Target, the signal recognition particle 19 kDa protein of a TACK group archaeon: MLGDRDRVIIYPCYFDSTKSEAKGRKVPKKLAFPSPKIDEIFQAAQELNLDPIIEDKPHPSWWWEETSRISIRKVASKRKLLLMLAQKILEKRRKRT

Starting binder, a nanobody: QVQLQESGGGLVQAGGSLRLSCAASRSLSIFRQINWYRQPPGMQRELVATILKIGTINYADSVKGRFTISRDRARNTVYLQMNSLKPEDTGVYYCNAVRIPPGTGEIYQYWGQGTQVTVSS

Predicted complex (target, then binder):
């Protein structure tokens, strides 16, 4: 065991610039972006050494919609982690050509 | 009851190659995610490579282009092919498998005992 038992759950909608805070966005709009993907959140978490684990719902009431979330190590407050992830993802998106 | 056994570690000169194996006691299909971690001397364990059940693969930037994760479902074994090894790759390499049973959402993690990789200059 790594000895760190505290984890937080991250949903892609937390970063979605097309959603209001009432609809699930949890970062400021300046740090949000369109169409957040589970894979890019995973890569950002990996680069930040947050031990990401992807969770799916195998029998969803959401059969018509993909529903995934990421569990990460809680090495800081959830708010701080969300800002770190958002900044990393925006940095990575900016470098894609 | 899940057991993971790593093998393939050893001493190798810089520029050389090693292939690590992780044999699982259960079908690989029960795992959502299988990872290779490494712990360099005196440092924190770090995620090196990931393969998801659906086949998506991710690597740490430090090993991209040099390391390849793969699996053999018939043998319930996951591999890490490590090429162009550098002294910085030295550490204990751990296999980690993640199971998320349907319905509960609980995360179960399983770890091997680790295998030492030492890269000499």
């Amino acid at each position: 065991m790594l000895g760190d038992r505290d984890r937080v759950i991250i949903y892609p909608c937390y970063f979605d610039s097309t959603k209001s805070e009432a609809k699930g966005r949890k970062v400021p709009k300046k740090l949000a972006f369109p169409s957040p993907k589970i894979d890019e959140i995973f890569q950002a978490a990996q680069e930040l050494n947050l031990d990401p684990i992807i969770e799916d719902k195998p029998h969803p009431s959401w059969w018509w919609e993909e529903t995934s979330r990421i569990s990460i190590r809680k090495v800081a407050s959830k708010r701080k982690l969300l800002l770190m992830l958002a900044q990393k993802i925006l940095e990575k998106r900016r470098k894609r050509t | 009851q899940v057991q993971l056994q790593e093998s393939g570690g050893g001493l190798v000169q810089a520029g050389g190659s090693l292939r690590l194996s992780c044999a699982a006691s259960r079908s690989l299909s029960i795992f959502r995610q299988i990872n290779w971690y490494r712990q360099p001397p005196g440092m924190q364990r770090e995620l090196v490579a990931t393969i998801l059940k659906i086949g998506t693969i991710n690597y740490a930037d430090s090993v991209k282009g040099r390391f390849t994760i793969s699996r053999d479902r018939a043998r319930n074994t996951v591999y890490l092919q490590m090429n162009s090894l550098k002294p910085e790759d030295t550490g204990v390499y751990y296999c980690n498998a993640v199971r998320i049973p349907p319905g509960t959402g609980e995360i179960y993690q399983y770890w091997g005992q680790g295998t030492q990789v030492t890269v000499s200059s």

The site spans a target helix carrying F42 and Q46 and a neighbouring stretch from D51 to D56, whose strand offers exposed backbone and the hydrophobic I53 and I54. Numbering runs sequentially along each chain, without an antibody scheme. Every structure and binding effect here is computed; none is measured.

Each trial edits the template, meaning the best design so far, initially the starting binder.

## Trial 1

Q: What happens to binding with Q to L at position 33 (CDR1) and N to I at position 58 (CDR2)?

A: It is predicted to drop. The template's Q33 hydrogen-bonds to the backbone of target P52 and I54, while its N58 rests against target F42. The variant has no reliable placement. Leucine's side chain cannot make those hydrogen bonds, a plausible but untested cause.

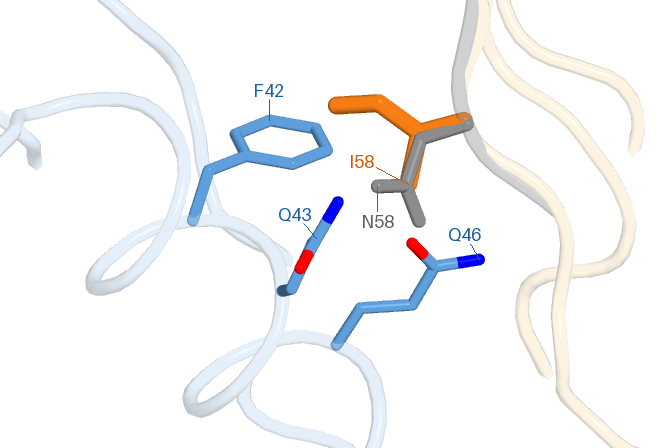
N to I at position 58, overlaid on the template's pose near target F42, Q43 and Q46, with the old side chain gray, the new orange and target residues blue. Each close-up shows one of several predicted models, with close polar atoms joined by dashes; the description keeps to bonds found in a majority of the models.

## Trial 2

Q: Are T to V at position 56 and N to R at position 58, both in CDR2, bad news for binding?

A: Neither good nor bad, as modelled. Binder position 56 loses a faint contact with target D39. R58 keeps the contact with target F42 and adds a salt bridge to D39, while binder R45 pairs with target D51. These gains bring no evident benefit, and the template stays.

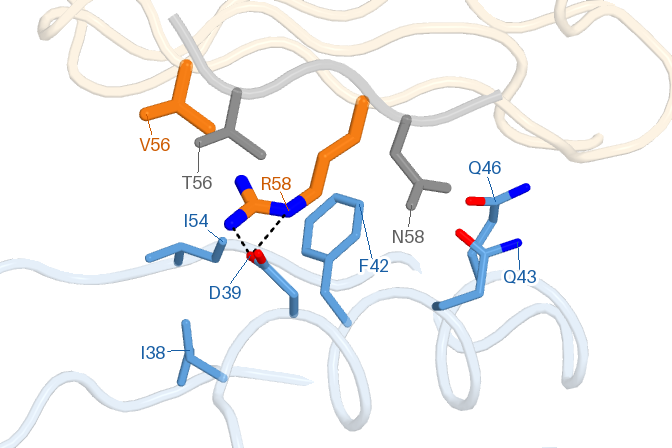
N to R at position 58 and T to V at position 56, near target D39 and F42.

## Trial 3

Q: Do R to F at position 32 (CDR1) and I to T at position 54 (CDR2) improve recognition of the target?

A: No, predicted recognition worsens. Binder R32 forms a salt bridge with target D56, which phenylalanine cannot do; binder I54 has no lasting contact to lose. The variant's pose is uncertain, so the cause is too.

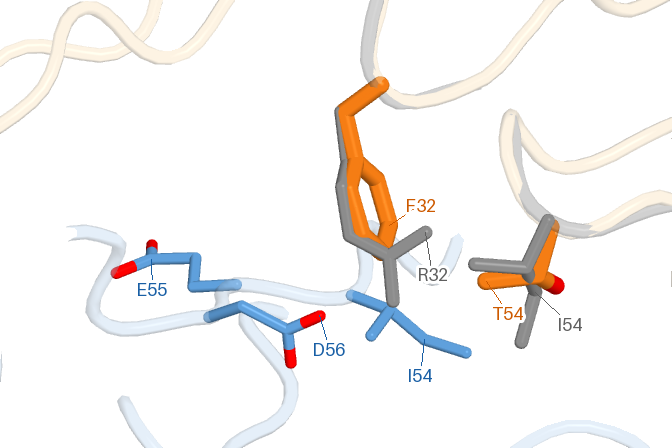
R to F at position 32 and I to T at position 54, overlaid on the template's pose near target I54, E55 and D56.

## Trial 4

Q: Do T to W at position 50 (CDR2) and G to R at position 105 (CDR3) weaken the binder's hold?

A: Yes, the computed hold weakens, and no dependable pose emerges. In the template, T50 sits against target F42 and G105 grazes target E55. Tryptophan may be too bulky beside F42, though the arginine could also be responsible.

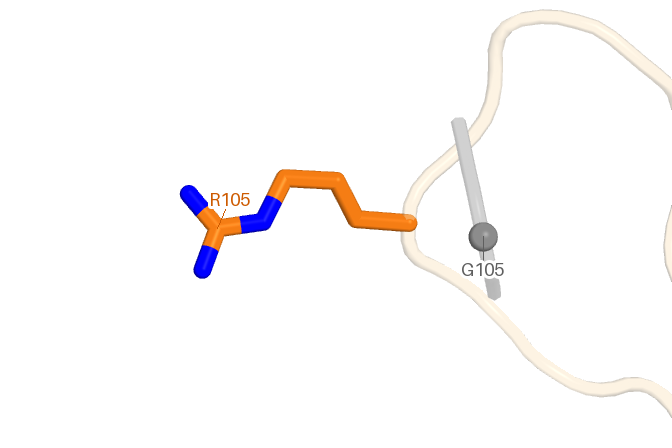
G to R at position 105, overlaid on the template's pose, with no target residue close enough to draw.

## Trial 5

Q: Tighter or looser binding after R to N at position 32 and Y to S at position 59 (CDR2)?

A: Neither, by prediction, so the template stays. The binder adopts another pose: N32 brushes target F42 instead of pairing with D56, and position 59 trades a light touch on target Q46 for one on L2. Similar outcomes can conceal different interfaces.

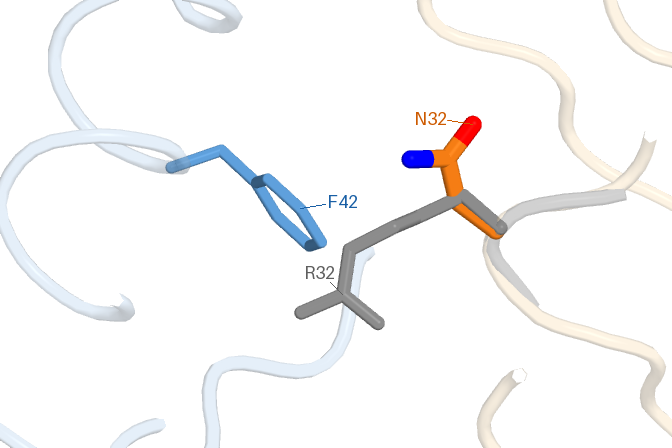
R to N at position 32 near target F42, with the template overlaid on the new pose.

## Trial 6

Q: Is binding gained or reduced with L to Y at position 52 (CDR2) and Y to F at position 59?

A: Reduced, in the prediction. The template's L52 lies against target I54, and its Y59 only skims target Q46. The variant cannot be placed reliably; perhaps a rigid ring fits poorly where leucine sits.

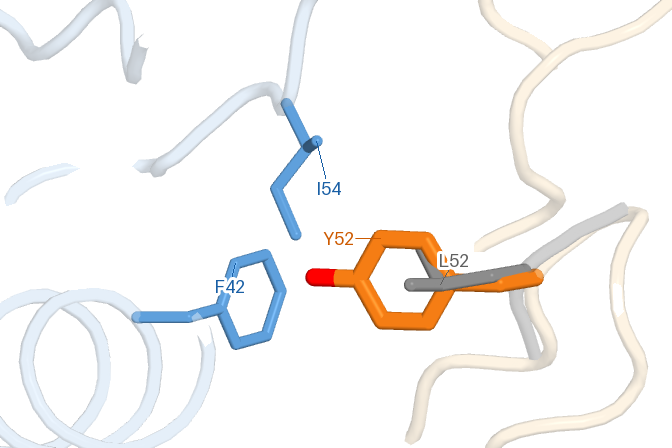
L to Y at position 52, overlaid on the template's pose near target F42 and I54.

## Trial 7

Q: What happens to binding with L to M at position 52 and N to F at position 58?

A: It is predicted to rise greatly, and this becomes the template. M52 keeps the contact with target I54, while F58 reaches beyond target F42 to D39 and I54. The ring probably covers this largely hydrophobic patch better than asparagine, although neither edit is tested alone. Binder R32 also gains a hydrogen bond to target I54's backbone, binder Y59's backbone bonds to target Q43, and binder R45 pairs with target D51.

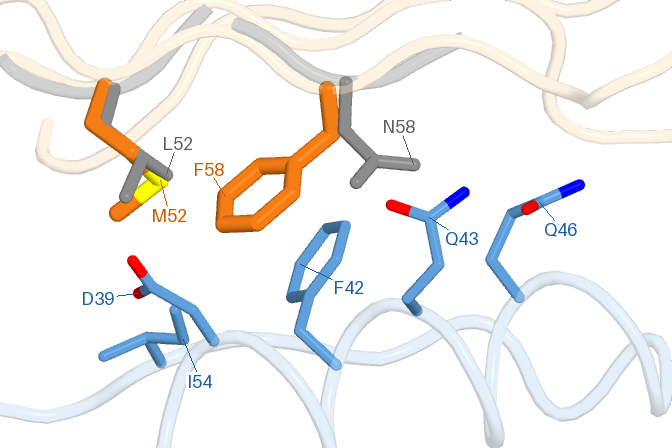
N to F at position 58 and L to M at position 52, near target D39, F42 and I54.

## Trial 8

Q: Are F to S at position 58 and Y to G at position 59 bad news for binding?

A: Yes, very bad news in the model, with no trustworthy pose. Serine is too small to replace F58's ring against target D39, F42 and I54. Glycine could keep Y59's backbone bond to target Q43, but may loosen the chain.

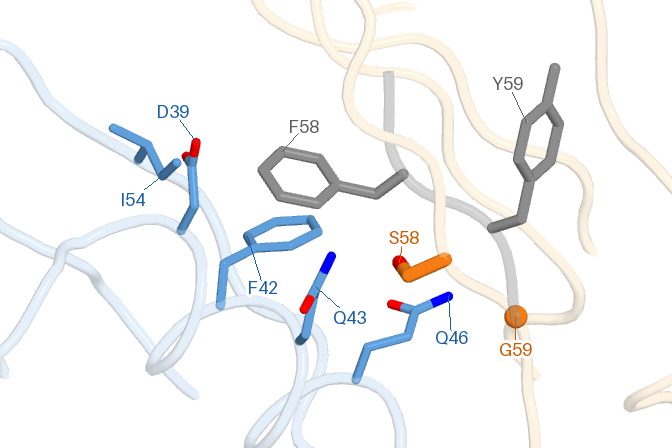
F to S at position 58 and Y to G at position 59, near target D39, F42, Q43 and I54.

## Trial 9

Q: Do V to L at position 98 and Q to M at position 109, both in CDR3, improve recognition?

A: No, computed recognition worsens sharply. Both original residues lean on target I53, and the variant finds no convincing pose. Greasier side chains might seem suited to isoleucine, so shape may be the problem; the contacts do not settle it.

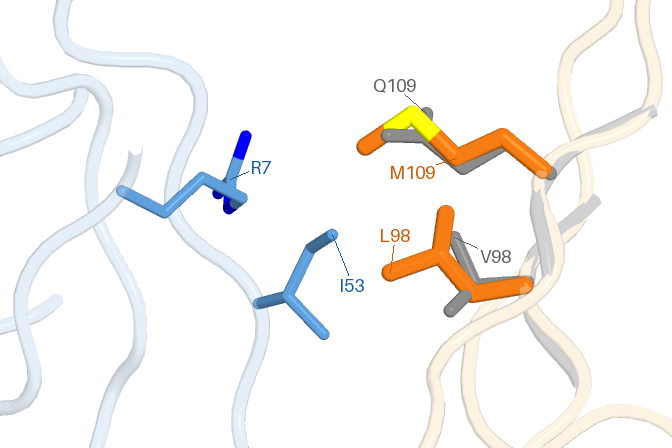
Q to M at position 109 and V to L at position 98, overlaid on the template's pose near target R7 and I53.

## Trial 10

Q: Do R to F at position 32 and F to Y at position 58 weaken the hold?

A: Yes, the predicted hold is far weaker, and the pose changes. F32 meets target F42, giving up arginine's bonds to target D56 and I54. Y58 leaves the F42 patch for target I53 and a hydrogen bond to D51. Either edit could drive the shift.

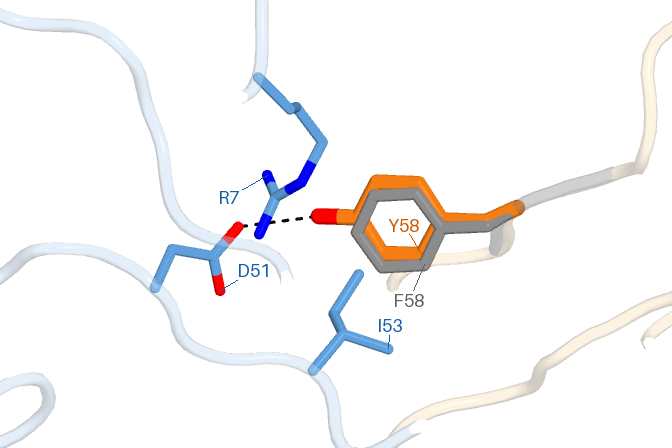
F to Y at position 58 near target R7, D51 and I53, with the template overlaid on the new pose.

## Trial 11

Q: Tighter or looser after R to K at position 32 and Y to Q at position 59?

A: Neither, as computed, and the template stays. K32 preserves the salt bridge to target D56 and lies against I54 without bonding to its backbone. Q59 retains the bond to target Q43, which uses the binder's backbone and so needs no particular side chain.

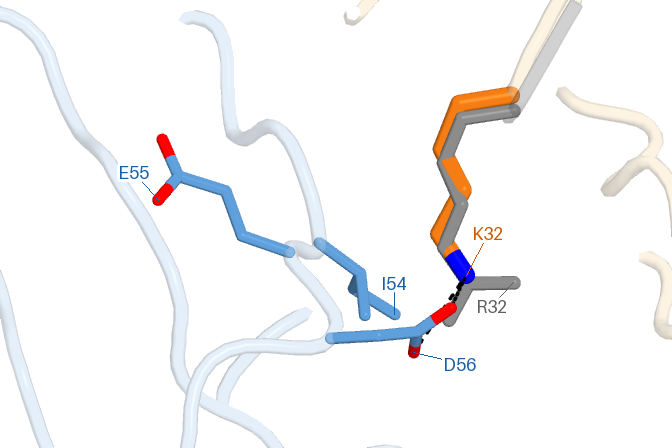
R to K at position 32, near target I54, E55 and D56.

## Trial 12

Q: Is binding gained or reduced with F to L at position 58 and I to Y at position 100 (CDR3)?

A: Greatly reduced, by prediction, leaving the pose unresolved. Leucine may cover target D39, F42 and I54 less well than the ring, and tyrosine may crowd the spot where I100 meets target E55.

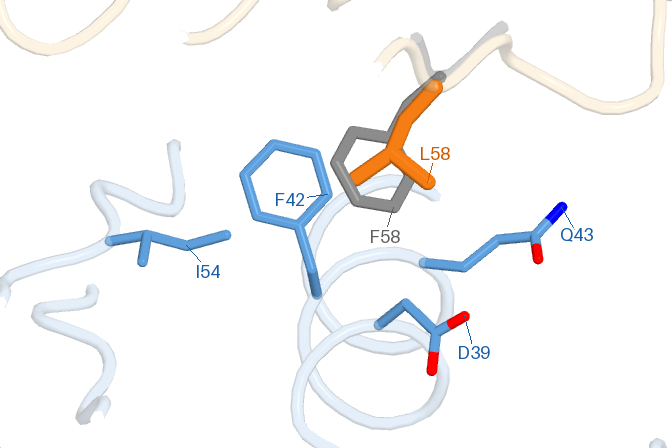
F to L at position 58, near target D39, F42, Q43 and I54.

## Trial 13

Q: What happens to binding with T to R at position 50 and F to L at position 58?

A: It is expected to fall steeply, and the placement is unreliable. Both template residues touch target F42. The variant removes a ring there and adds a long, charged side chain, either of which could spoil the fit.

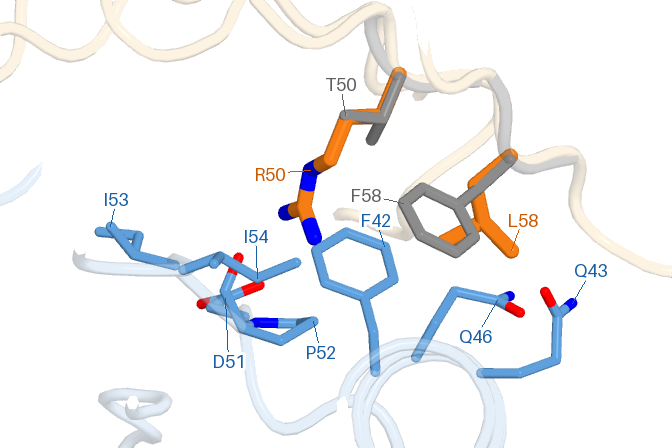
F to L at position 58 and T to R at position 50, overlaid on the template's pose near target F42, P52 and I54.

## Trial 14

Q: Are M to L at position 52 and Q to D at position 109 bad news for binding?

A: No, the prediction is good news, and this becomes the template. The restored L52 only grazes target I54. Position 109 leaves target I53 for M1 and L2, with aspartate accepting hydrogen bonds from the backbone of L2 and G3. Binder I107 and W111 gain contact with target G3 and L2 respectively, while binder Y37 loses its packing against target D51. Engaging the target's N-terminus plausibly explains the gain.

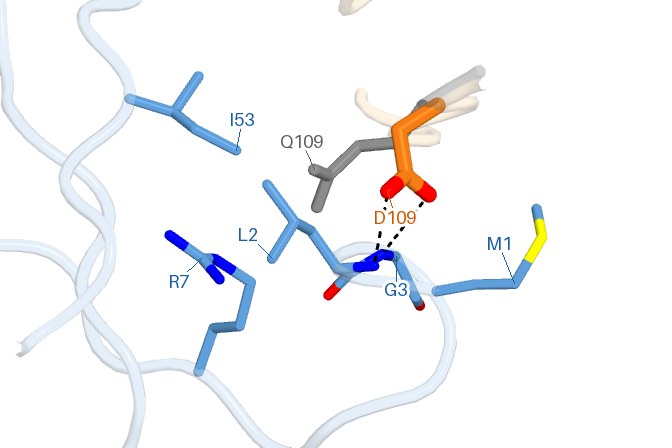
Q to D at position 109, near target M1, L2, G3 and I53.

## Trial 15

Q: Do I to K at position 54 and F to Y at position 58 improve recognition?

A: Yes, predicted recognition improves, and both edits enter the template. Binder K54 now just reaches target D56, whose charge complements it. Y58 keeps the ring against target D39, F42 and I54 and adds a hydrogen bond to D39. Either edit may help. Tyrosine's success here suggests that trial 10 suffered from F32 or from its different template.

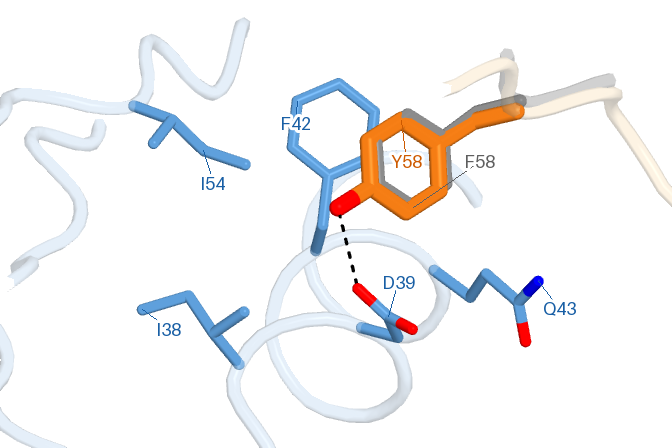
F to Y at position 58, near target D39, F42 and I54.

## Trial 16

Q: Do Y to N at position 59 and G to V at position 103 (CDR3) weaken the hold?

A: No, the modelled hold is about the same, and the template stays. Position 59 skims target Q46 before and after, and position 103 makes no lasting contact either way. Binder L47 loses a backbone hydrogen bond to target Q46 without evident cost.

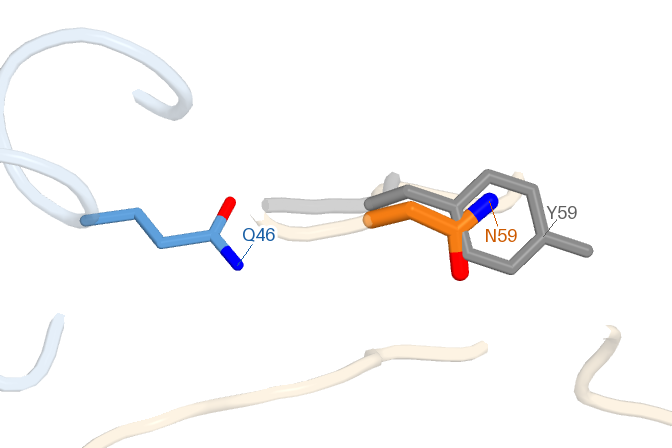
Y to N at position 59, near target Q46.

## Trial 17

Q: Tighter or looser after T to A at position 50 and N to V at position 96 (CDR3)?

A: Much looser, as predicted, with no credible pose. Alanine may leave a gap where T50 meets target F42. N96 scarcely reaches target L2, but valine there could disturb the loop's base.

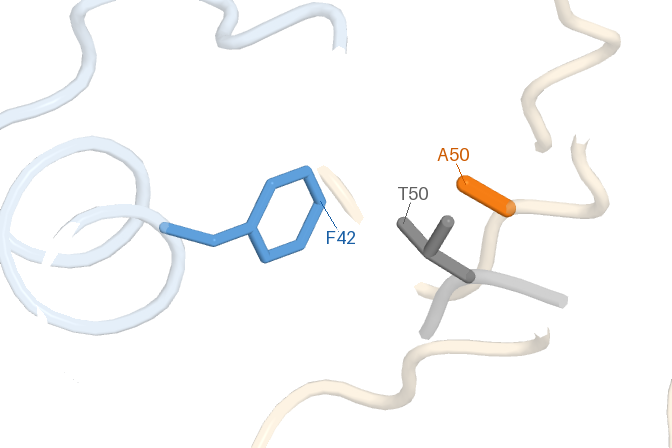
T to A at position 50, near target F42.

## What this target wants

The best design comes from trial 15 and is predicted to bind far better than the start, with a confidently modelled interface. Its net edits are I to K at position 54, N to Y at position 58 and Q to D at position 109.

Final sequence: QVQLQESGGGLVQAGGSLRLSCAASRSLSIFRQINWYRQPPGMQRELVATILKKGTIYYADSVKGRFTISRDRARNTVYLQMNSLKPEDTGVYYCNAVRIPPGTGEIYDYWGQGTQVTVSS

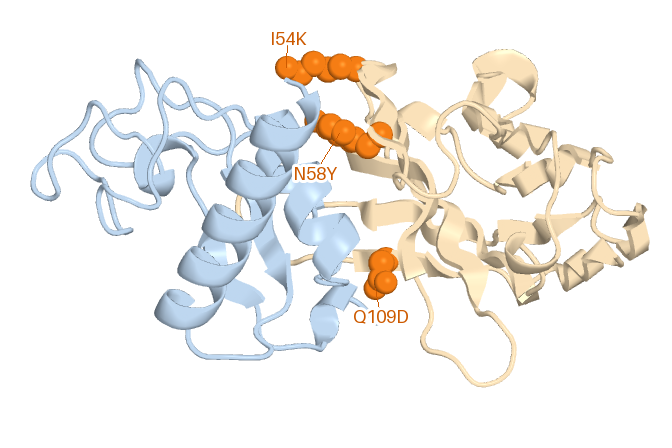
The final complex, target pale blue and binder pale orange, with side chains that differ from the start as orange spheres.

The predictions favor covering target F42 and I54 with an aromatic ring at binder position 58, threonine at 50 and leucine or methionine at 52. Tyrosine at 58 also bonds to target D39. They favor arginine or lysine at binder position 32 for target D56, keeping Q33 for the backbone of target P52 and I54, and aspartate at 109 for the target's N-terminal backbone. Binder V98, I100 and I107 supply aliphatic contact along target I53 and E55, while position 59 accepts several side chains.

They disfavor phenylalanine at binder position 32, trading the ring at 58 for serine or leucine, replacing T50, and enlarging V98 or I100. Because every edit comes paired with another, these preferences remain inferences.